Scientist: A surface that mixes charged side chains with aromatic rings and prolines poses a chemical problem: how does a binder cover the greasy parts without stranding the charges? Here the target is a redoxin domain-containing protein from Gemmatimonadota, and the binder is a nanobody.

The target sequence is: MALDRGDDHGRGRADRDLALGPEPGAGRGGRTARRSGGRGVRGLWRWALPLAAVPVLALLYWGLGQDQRRLPSALEGREAPAFRLANLYNPSDSVSLSDFEGKVVVLNYWASWCIPCIAEHPVLVRLRETYDPEEVALIGVLFQDRPENGMRFIEELGGEWPLVTDPGSLTAIEYGVYGVPETYFIGADGVVALRHDLAVTWELVERNVDSLIVVRDAAGPAGS

The starting nanobody is: EVQLLESGGGEVQPGGSLRLSCAASGFTLSIDFMSWYRQAPGKQREWVSTIKMSGKARYAESVKGRFTISRDNAKNTLYLQMSSLRAEDTAVYYCAKINPANLDYYSDVDAADYWGQGTLVTVKP

Folding the sequences together gives this model.
Amino acid sequence: MALDRGDDHGRGRADRDLALGPEPGAGRGGRTARRSGGRGVRGLWRWALPLAAVPVLALLYWGLGQDQRRLPSALEGREAPAFRLANLYNPSDSVSLSDFEGKVVVLNYWASWCIPCIAEHPVLVRLRETYDPEEVALIGVLFQDRPENGMRFIEELGGEWPLVTDPGSLTAIEYGVYGVPETYFIGADGVVALRHDLAVTWELVERNVDSLIVVRDAAGPAGS
Amino acid sequence: EVQLLESGGGEVQPGGSLRLSCAASGFTLSIDFMSWYRQAPGKQREWVSTIKMSGKARYAESVKGRFTISRDNAKNTLYLQMSSLRAEDTAVYYCAKINPANLDYYSDVDAADYWGQGTLVTVKP
């Protein structure tokens, strides 16, 4: 056990080049000639931790440079997850995605603490004013916020569309929403056409909603 | 086609309670302003209450604190819970859908585009 040993005398080993552990000791004569190499190997060990850290830090830095906020949505091209959520202003009232069958749906996740949500809010008001609610439904889901704070946000900024709460973020999890604002554009067929994880612009809203209306109308009488 | 069917009217004693229902069909109740109006004998039809798309409720001053508007979107049904009823609450109560073009003045009688047939509420002396 002399090696675990720490006072270990040498290093034996035998060996040929072997290794040879010298503590101070007496060794064979070849020791001096070969032992100089031993320091070379141990000298490189001192750099192992900093060198191993470089790829980890580089991976972390590279990960920070990735567009983490724009993850590909697994839902684009798939059926939008169903939900039934309590109304923000009237908790005994519930709103389900199925209430809007046959309509283009714009599903917006927001919060009162969300500065970019403030910046996009006029675009949502314009959406509501531009499109017939019987054709295009806008739905706001309050994300990780107190209902009272959400109500205050709406009272100050305006807006008149279905507003719901999401207890435990259960629908946010199903939609893959990790932050706000996020907006899902859902066709009249219930299929997610686009997930947008930044504040919406009018041009984005108009392009996607108009396209989805055209797609709905082209589906023919059964789709209309 | 849009249809509104009121029910739940009847006779009640002063201070009593009554719940009116309005079954809606042909439209999505949760994306409309829905209102209750009433018309007492010999009087003009007057606004009672509105529930907005957001679920926010508004009330005429004469009923504030006594009446509660609500809805059940799964049943596509509007409600008016009336309590502390008074003789002056005797009227035919109408369910109405507000025209989407008229949301800024939803309390006007002219704001509605579809009406129910009405249900009579009588508060006995």

Colleague: Every structure and outcome here comes from a computer model's assessment of the interface, with nothing measured in a lab. Numbering runs sequentially along each chain, without an antibody scheme. The starting nanobody has no reliable placement on the target.

Scientist: What does I to E at position 31, in the binder's CDR1 loop, do?

Colleague: It gives a poorer predicted binder than the start, which remains our reference, the best design so far. A hydrophobic side chain becomes an acid, but neither version docks convincingly, so contacts offer no explanation.

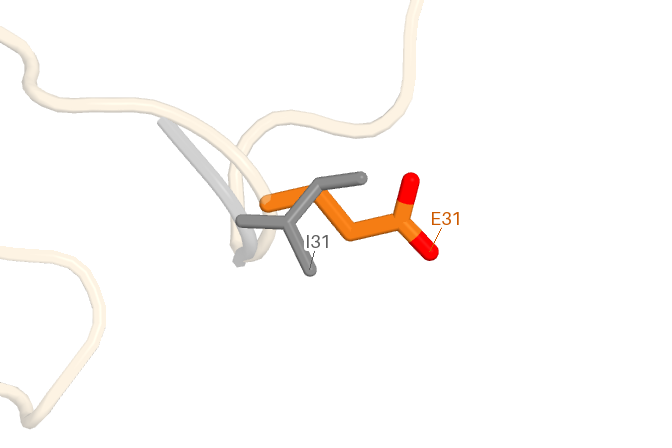
I to E at position 31, old binder overlaid on the new pose, with the old side chain gray, the new one orange and no target residue (blue in close-ups) near enough to draw. Throughout, dashed lines are the polar contacts of just the one model drawn; some don't hold up in repeat predictions, and the text doesn't count them.

Scientist: And I to L at position 31?

Colleague: That is also a poorer predicted binder. Leucine keeps the size and greasiness while moving the branch point, and the placement stays uncertain.

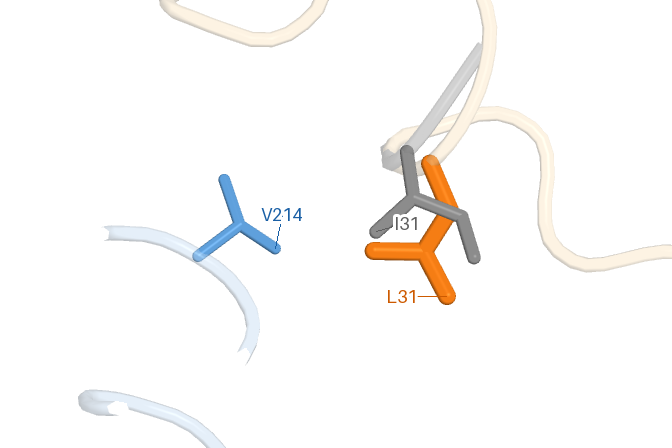
I to L at position 31, old binder overlaid on the new pose, with target V214.

Scientist: In CDR2, what about G to K at position 55?

Colleague: The result is a poorer predicted binder. Flexible glycine gives way to a long, positive side chain, with no dependable pose to interpret.

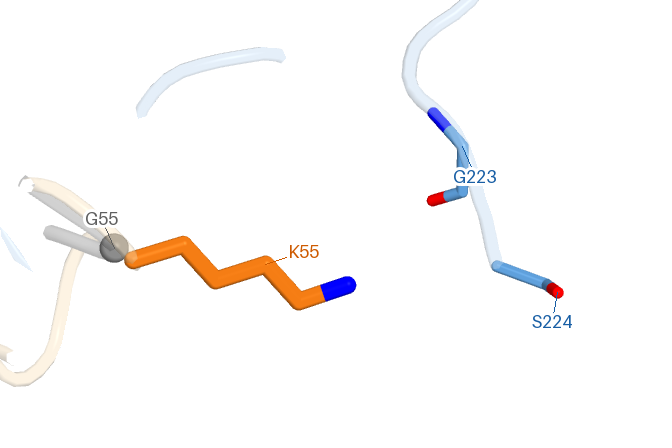
G to K at position 55, overlaid, with target G223 and S224.

Scientist: Suppose T to R at position 28 in CDR1 joins three CDR2 swaps: K to H at position 52, M to K at position 53 and K to I at position 56?

Colleague: Together they make a poorer predicted binder. Redistributing positive charge leaves the docking unresolved, and no single swap can be blamed.

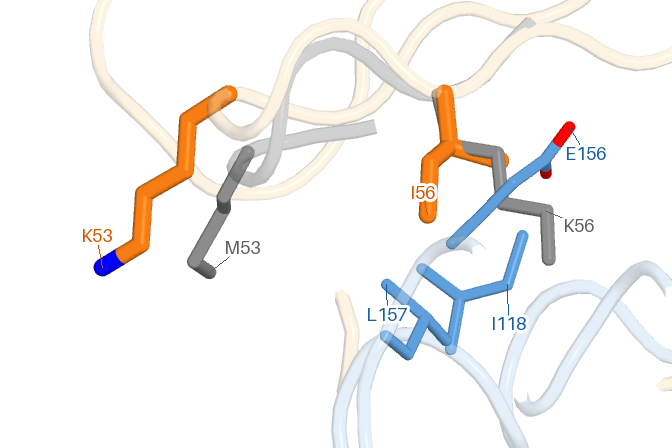
M to K at position 53 and K to I at position 56, overlaid, with target I118, E156 and L157.

Scientist: How about T to W at position 28, I to K at position 31, M to A at position 53 and S to E at position 54?

Colleague: This combination is a poorer predicted binder too. The two loops gain a bulky ring and two charges, yet find no settled site.

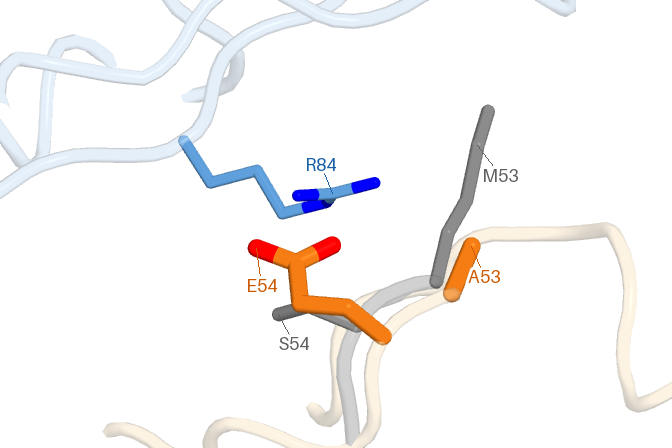
S to E at position 54 and M to A at position 53, overlaid, with target R84.

Scientist: What comes of K to N at position 52?

Colleague: A poorer predicted binder. A short, neutral amide replaces the CDR2 lysine, and the pose is too uncertain to say why that hurts.

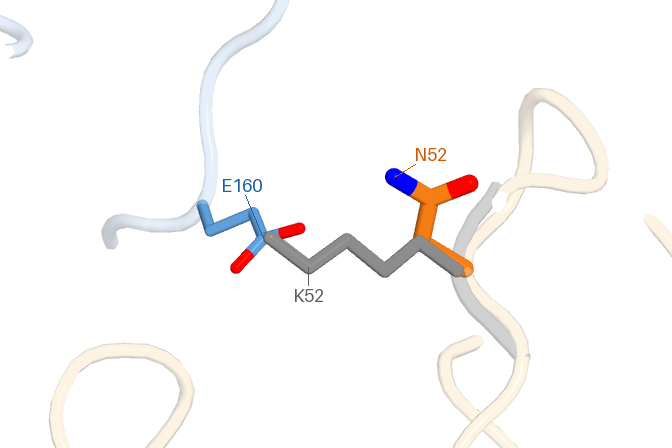
K to N at position 52, overlaid, with target E160.

Scientist: And T to W at position 28 by itself?

Colleague: Alone, it also yields a poorer predicted binder, with no trustworthy contacts for the large ring. The start is still the reference.

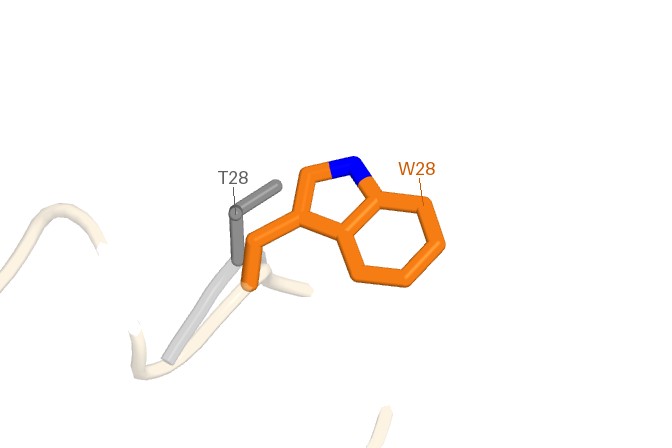
T to W at position 28, overlaid, with no target residue near enough to draw.

Scientist: The next trial combines I to L at position 31 and F to W at position 33 in CDR1 with P to Y at position 100 and D to E at position 104 in CDR3. What happens?

Colleague: This is a far better predicted binder, and it becomes the reference with all four swaps. A definite pose now appears. Binder L31 nestles among target F100, K103, P133, A137 and P162, a largely nonpolar cluster suited to leucine. Binder W33 lies against target E160. Binder Y100 rests on target P133 and hydrogen-bonds to the backbone of target R128, in a helix, while binder E104 makes no lasting contact. Leucine alone did not help the start, so the gain seems to need at least one companion swap.

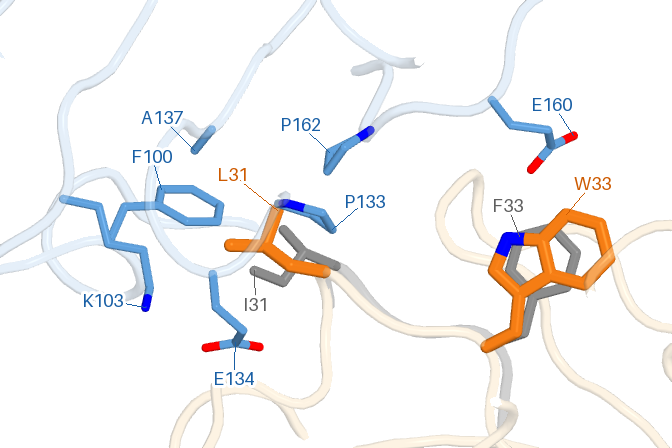
I to L at position 31 and F to W at position 33, with target F100, K103, P133, E134, A137, E160 and P162.

Scientist: From there, what does L to F at position 31 do?

Colleague: It makes a far poorer predicted binder. Leucine's cluster of contacts gives way to an uncertain placement. Both residues are hydrophobic, so the larger, rigid ring probably fits badly.

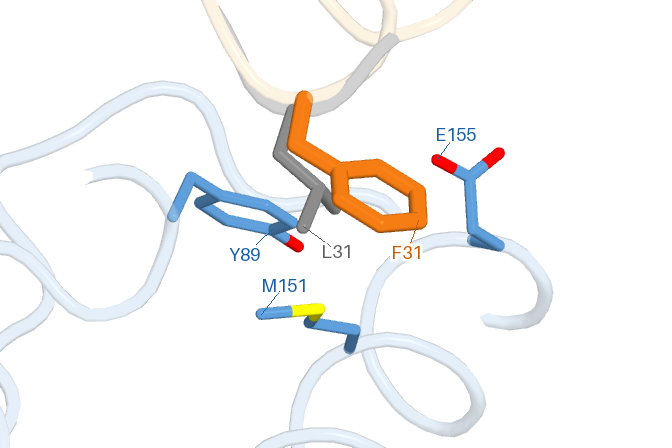
L to F at position 31, overlaid, with target Y89, M151 and E155.

Scientist: And Y to L at position 100?

Colleague: Again the design is a far poorer predicted binder, and it loses its defined pose. Leucine has neither a ring to lay on target P133 nor a hydroxyl to offer the R128 backbone. Either loss could matter.

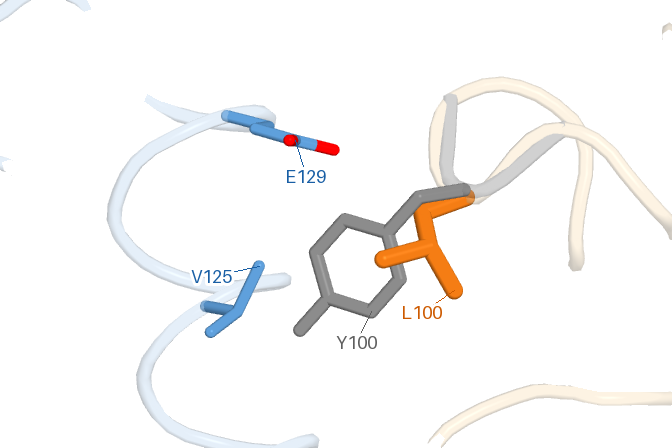
Y to L at position 100, overlaid, with target V125 and E129.

Scientist: Back in CDR2, what about K to R at position 56?

Colleague: That is a poorer predicted binder, so lysine stays. Both residues lean on target Y89. Arginine adds a hydrogen bond to the target's G159 backbone and a salt bridge with its E160, and the binder's M53 backbone also bonds to E160. These gains do not explain the decline.

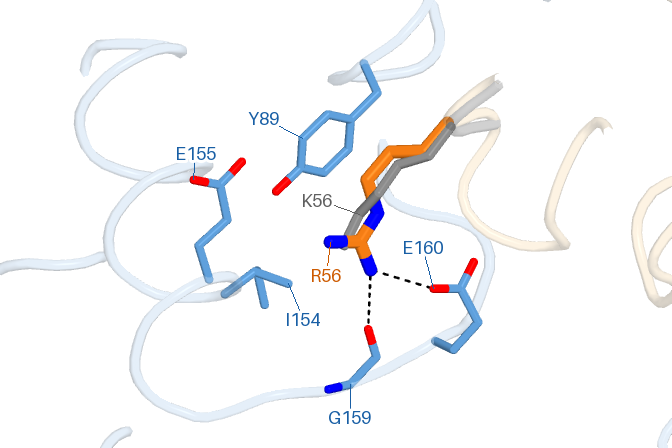
K to R at position 56, with target Y89, G159 and E160.

Scientist: Next door, A to T at position 57?

Colleague: Threonine gives a better predicted binder and joins the reference. Alanine has no consistent contact, and threonine only grazes target N90. The binder's M53 backbone gains a hydrogen bond to target E160, but that also appears in the arginine trial, so the cause remains unclear.

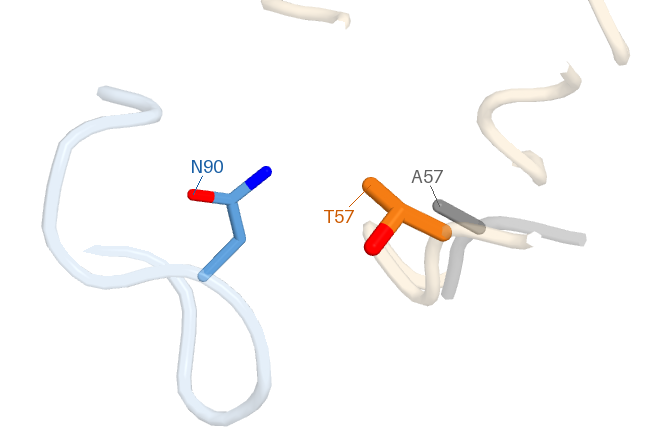
A to T at position 57, with target N90.

Scientist: What follows from D to N at position 32, in CDR1?

Colleague: A better predicted binder, which becomes the reference. The aspartate sits near target E134, negative beside negative, whereas the similarly sized asparagine hydrogen-bonds to it. Replacing repulsion with a bond plausibly outweighs the lost contact between binder M53 and target R128.

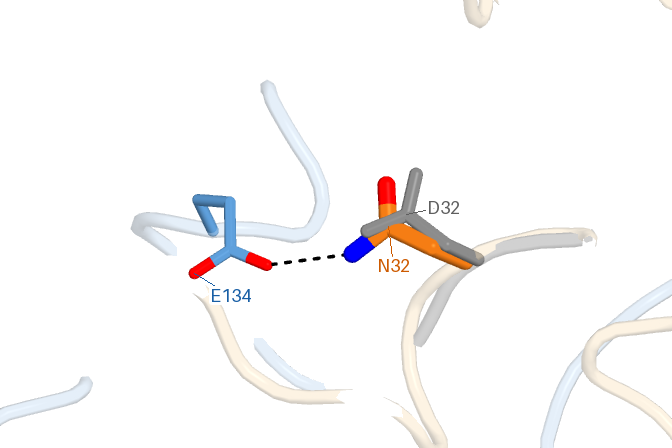
D to N at position 32, with target E134.

Scientist: How does L to Y at position 31 fare?

Colleague: It is a far poorer predicted binder. Tyrosine keeps much of leucine's packing and hydrogen-bonds to target R128 and the L138 backbone. However, binder T28 trades its bonds to target K103 and E134 for contacts with D99, and binder N32 loses its bond to E134. As with phenylalanine, the ring may be too bulky, here disturbing its neighbours.

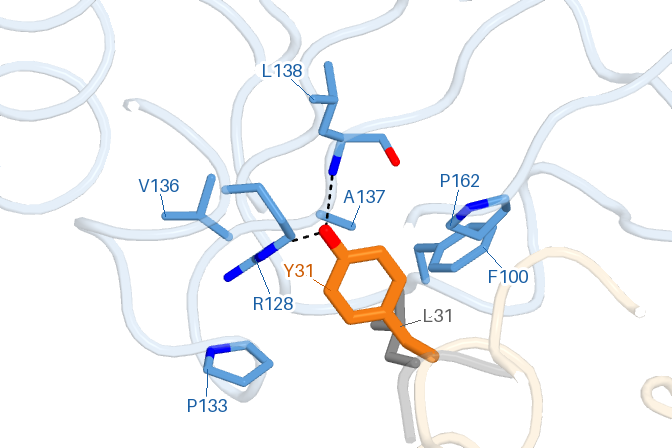
L to Y at position 31, with target F100, R128, P133, A137, L138 and P162.

Scientist: What about T to R at position 28, K to Y at position 52, G to H at position 55 and Y to G at position 100?

Colleague: The set produces a far poorer predicted binder, in a different pose. Binder R28 leaves threonine's partners, target F100, K103 and E134, for salt bridges with D93 and D99 and a bond to the S94 backbone. Binder Y52, like lysine, touches target E160, while binder H55 engages target Y89 in place of glycine's bond to N90. Binder G100 bonds to target R128 through its backbone but no longer covers P133. That lost packing may contribute, though this trial cannot separate the swaps.

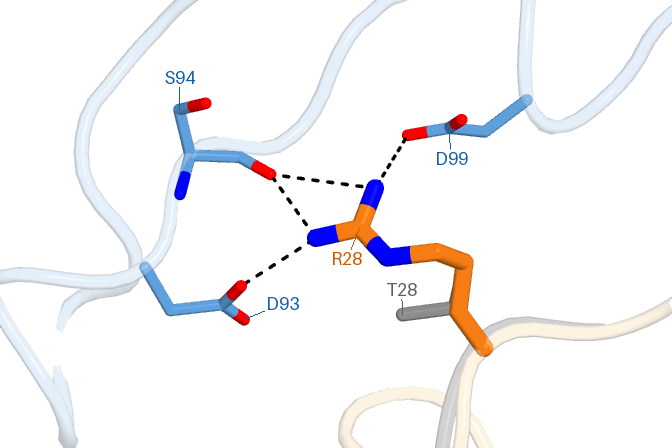
T to R at position 28, overlaid, with target D93, S94 and D99.

Scientist: And T to D at position 28?

Colleague: Aspartate makes this a far poorer predicted binder. It forms a salt bridge with target K103 and keeps the backbone bond to E134, but loses threonine's contact with F100. Target E160 also gains contacts with binder S54 and K56 while losing its bond to the M53 backbone. Perhaps a charge sits badly near the target's nonpolar F100 and acidic D99.

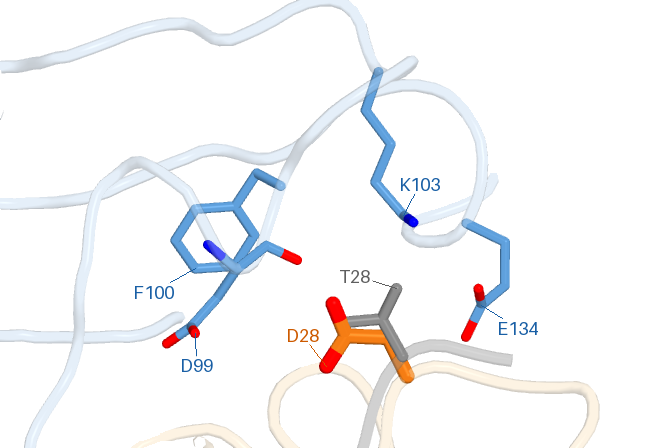
T to D at position 28, with target D99, F100, K103 and E134.

Scientist: What happens with S to R at position 30 in CDR1, plus Y to L at position 100, D to S at position 108 and V to E at position 109 in CDR3?

Colleague: That design is a far poorer predicted binder, with no reliable docking. In the reference, binder S30 only brushes target D99, F100 and P162, and binder D108 and V109 have no stable contacts. Losing tyrosine is the likeliest cause, since that swap alone is damaging, but the others are not cleared.

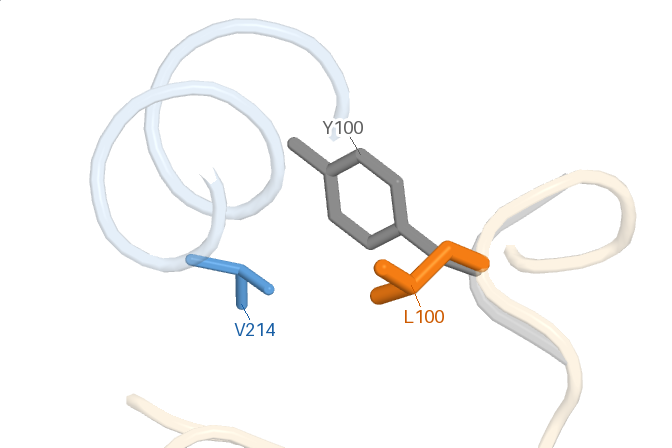
Y to L at position 100, overlaid, with target V214.

Scientist: Which design is best overall?

Colleague: The reference carrying L31, N32, W33, T57, Y100 and E104. It is a far better predicted binder than the start, with a confidently modelled interface.

Its sequence is: EVQLLESGGGEVQPGGSLRLSCAASGFTLSLNWMSWYRQAPGKQREWVSTIKMSGKTRYAESVKGRFTISRDNAKNTLYLQMSSLRAEDTAVYYCAKINYANLEYYSDVDAADYWGQGTLVTVKP

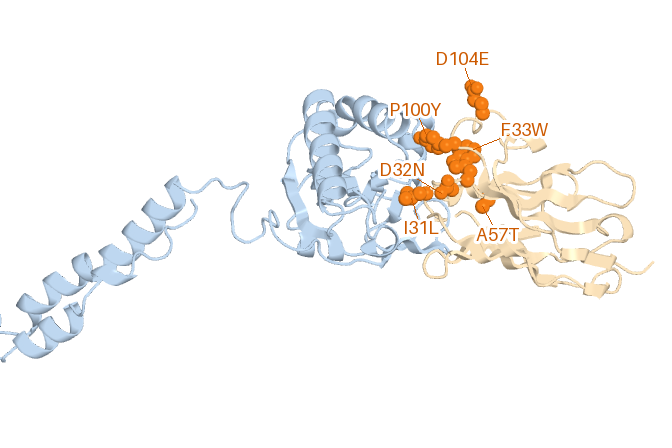
The whole final complex, with the target pale blue, the binder pale orange and side chains that differ from the start as orange spheres.

Scientist: So what does this target want from a binder?

Colleague: In CDR1, the predictions favor leucine at 31 for the nonpolar cluster around target F100 and P133, a small, uncharged threonine at 28 beside target K103, and a neutral hydrogen-bond donor at 32 facing target E134. In CDR3, they favor tyrosine at 100, combining ring packing with a bond to the target backbone. Threonine at 57 helps for less obvious reasons.

Binder W33, K52, M53 and S54 gather around target E160, binder G55 and K56 meet target N90 and Y89, and framework R71 and N73 hold target D93, though most of these contributions are not isolated. The predictions argue against aromatic rings at 31, acids at 28 or 32, leucine at 100 and arginine at 56, even where a swap adds a hydrogen bond or salt bridge.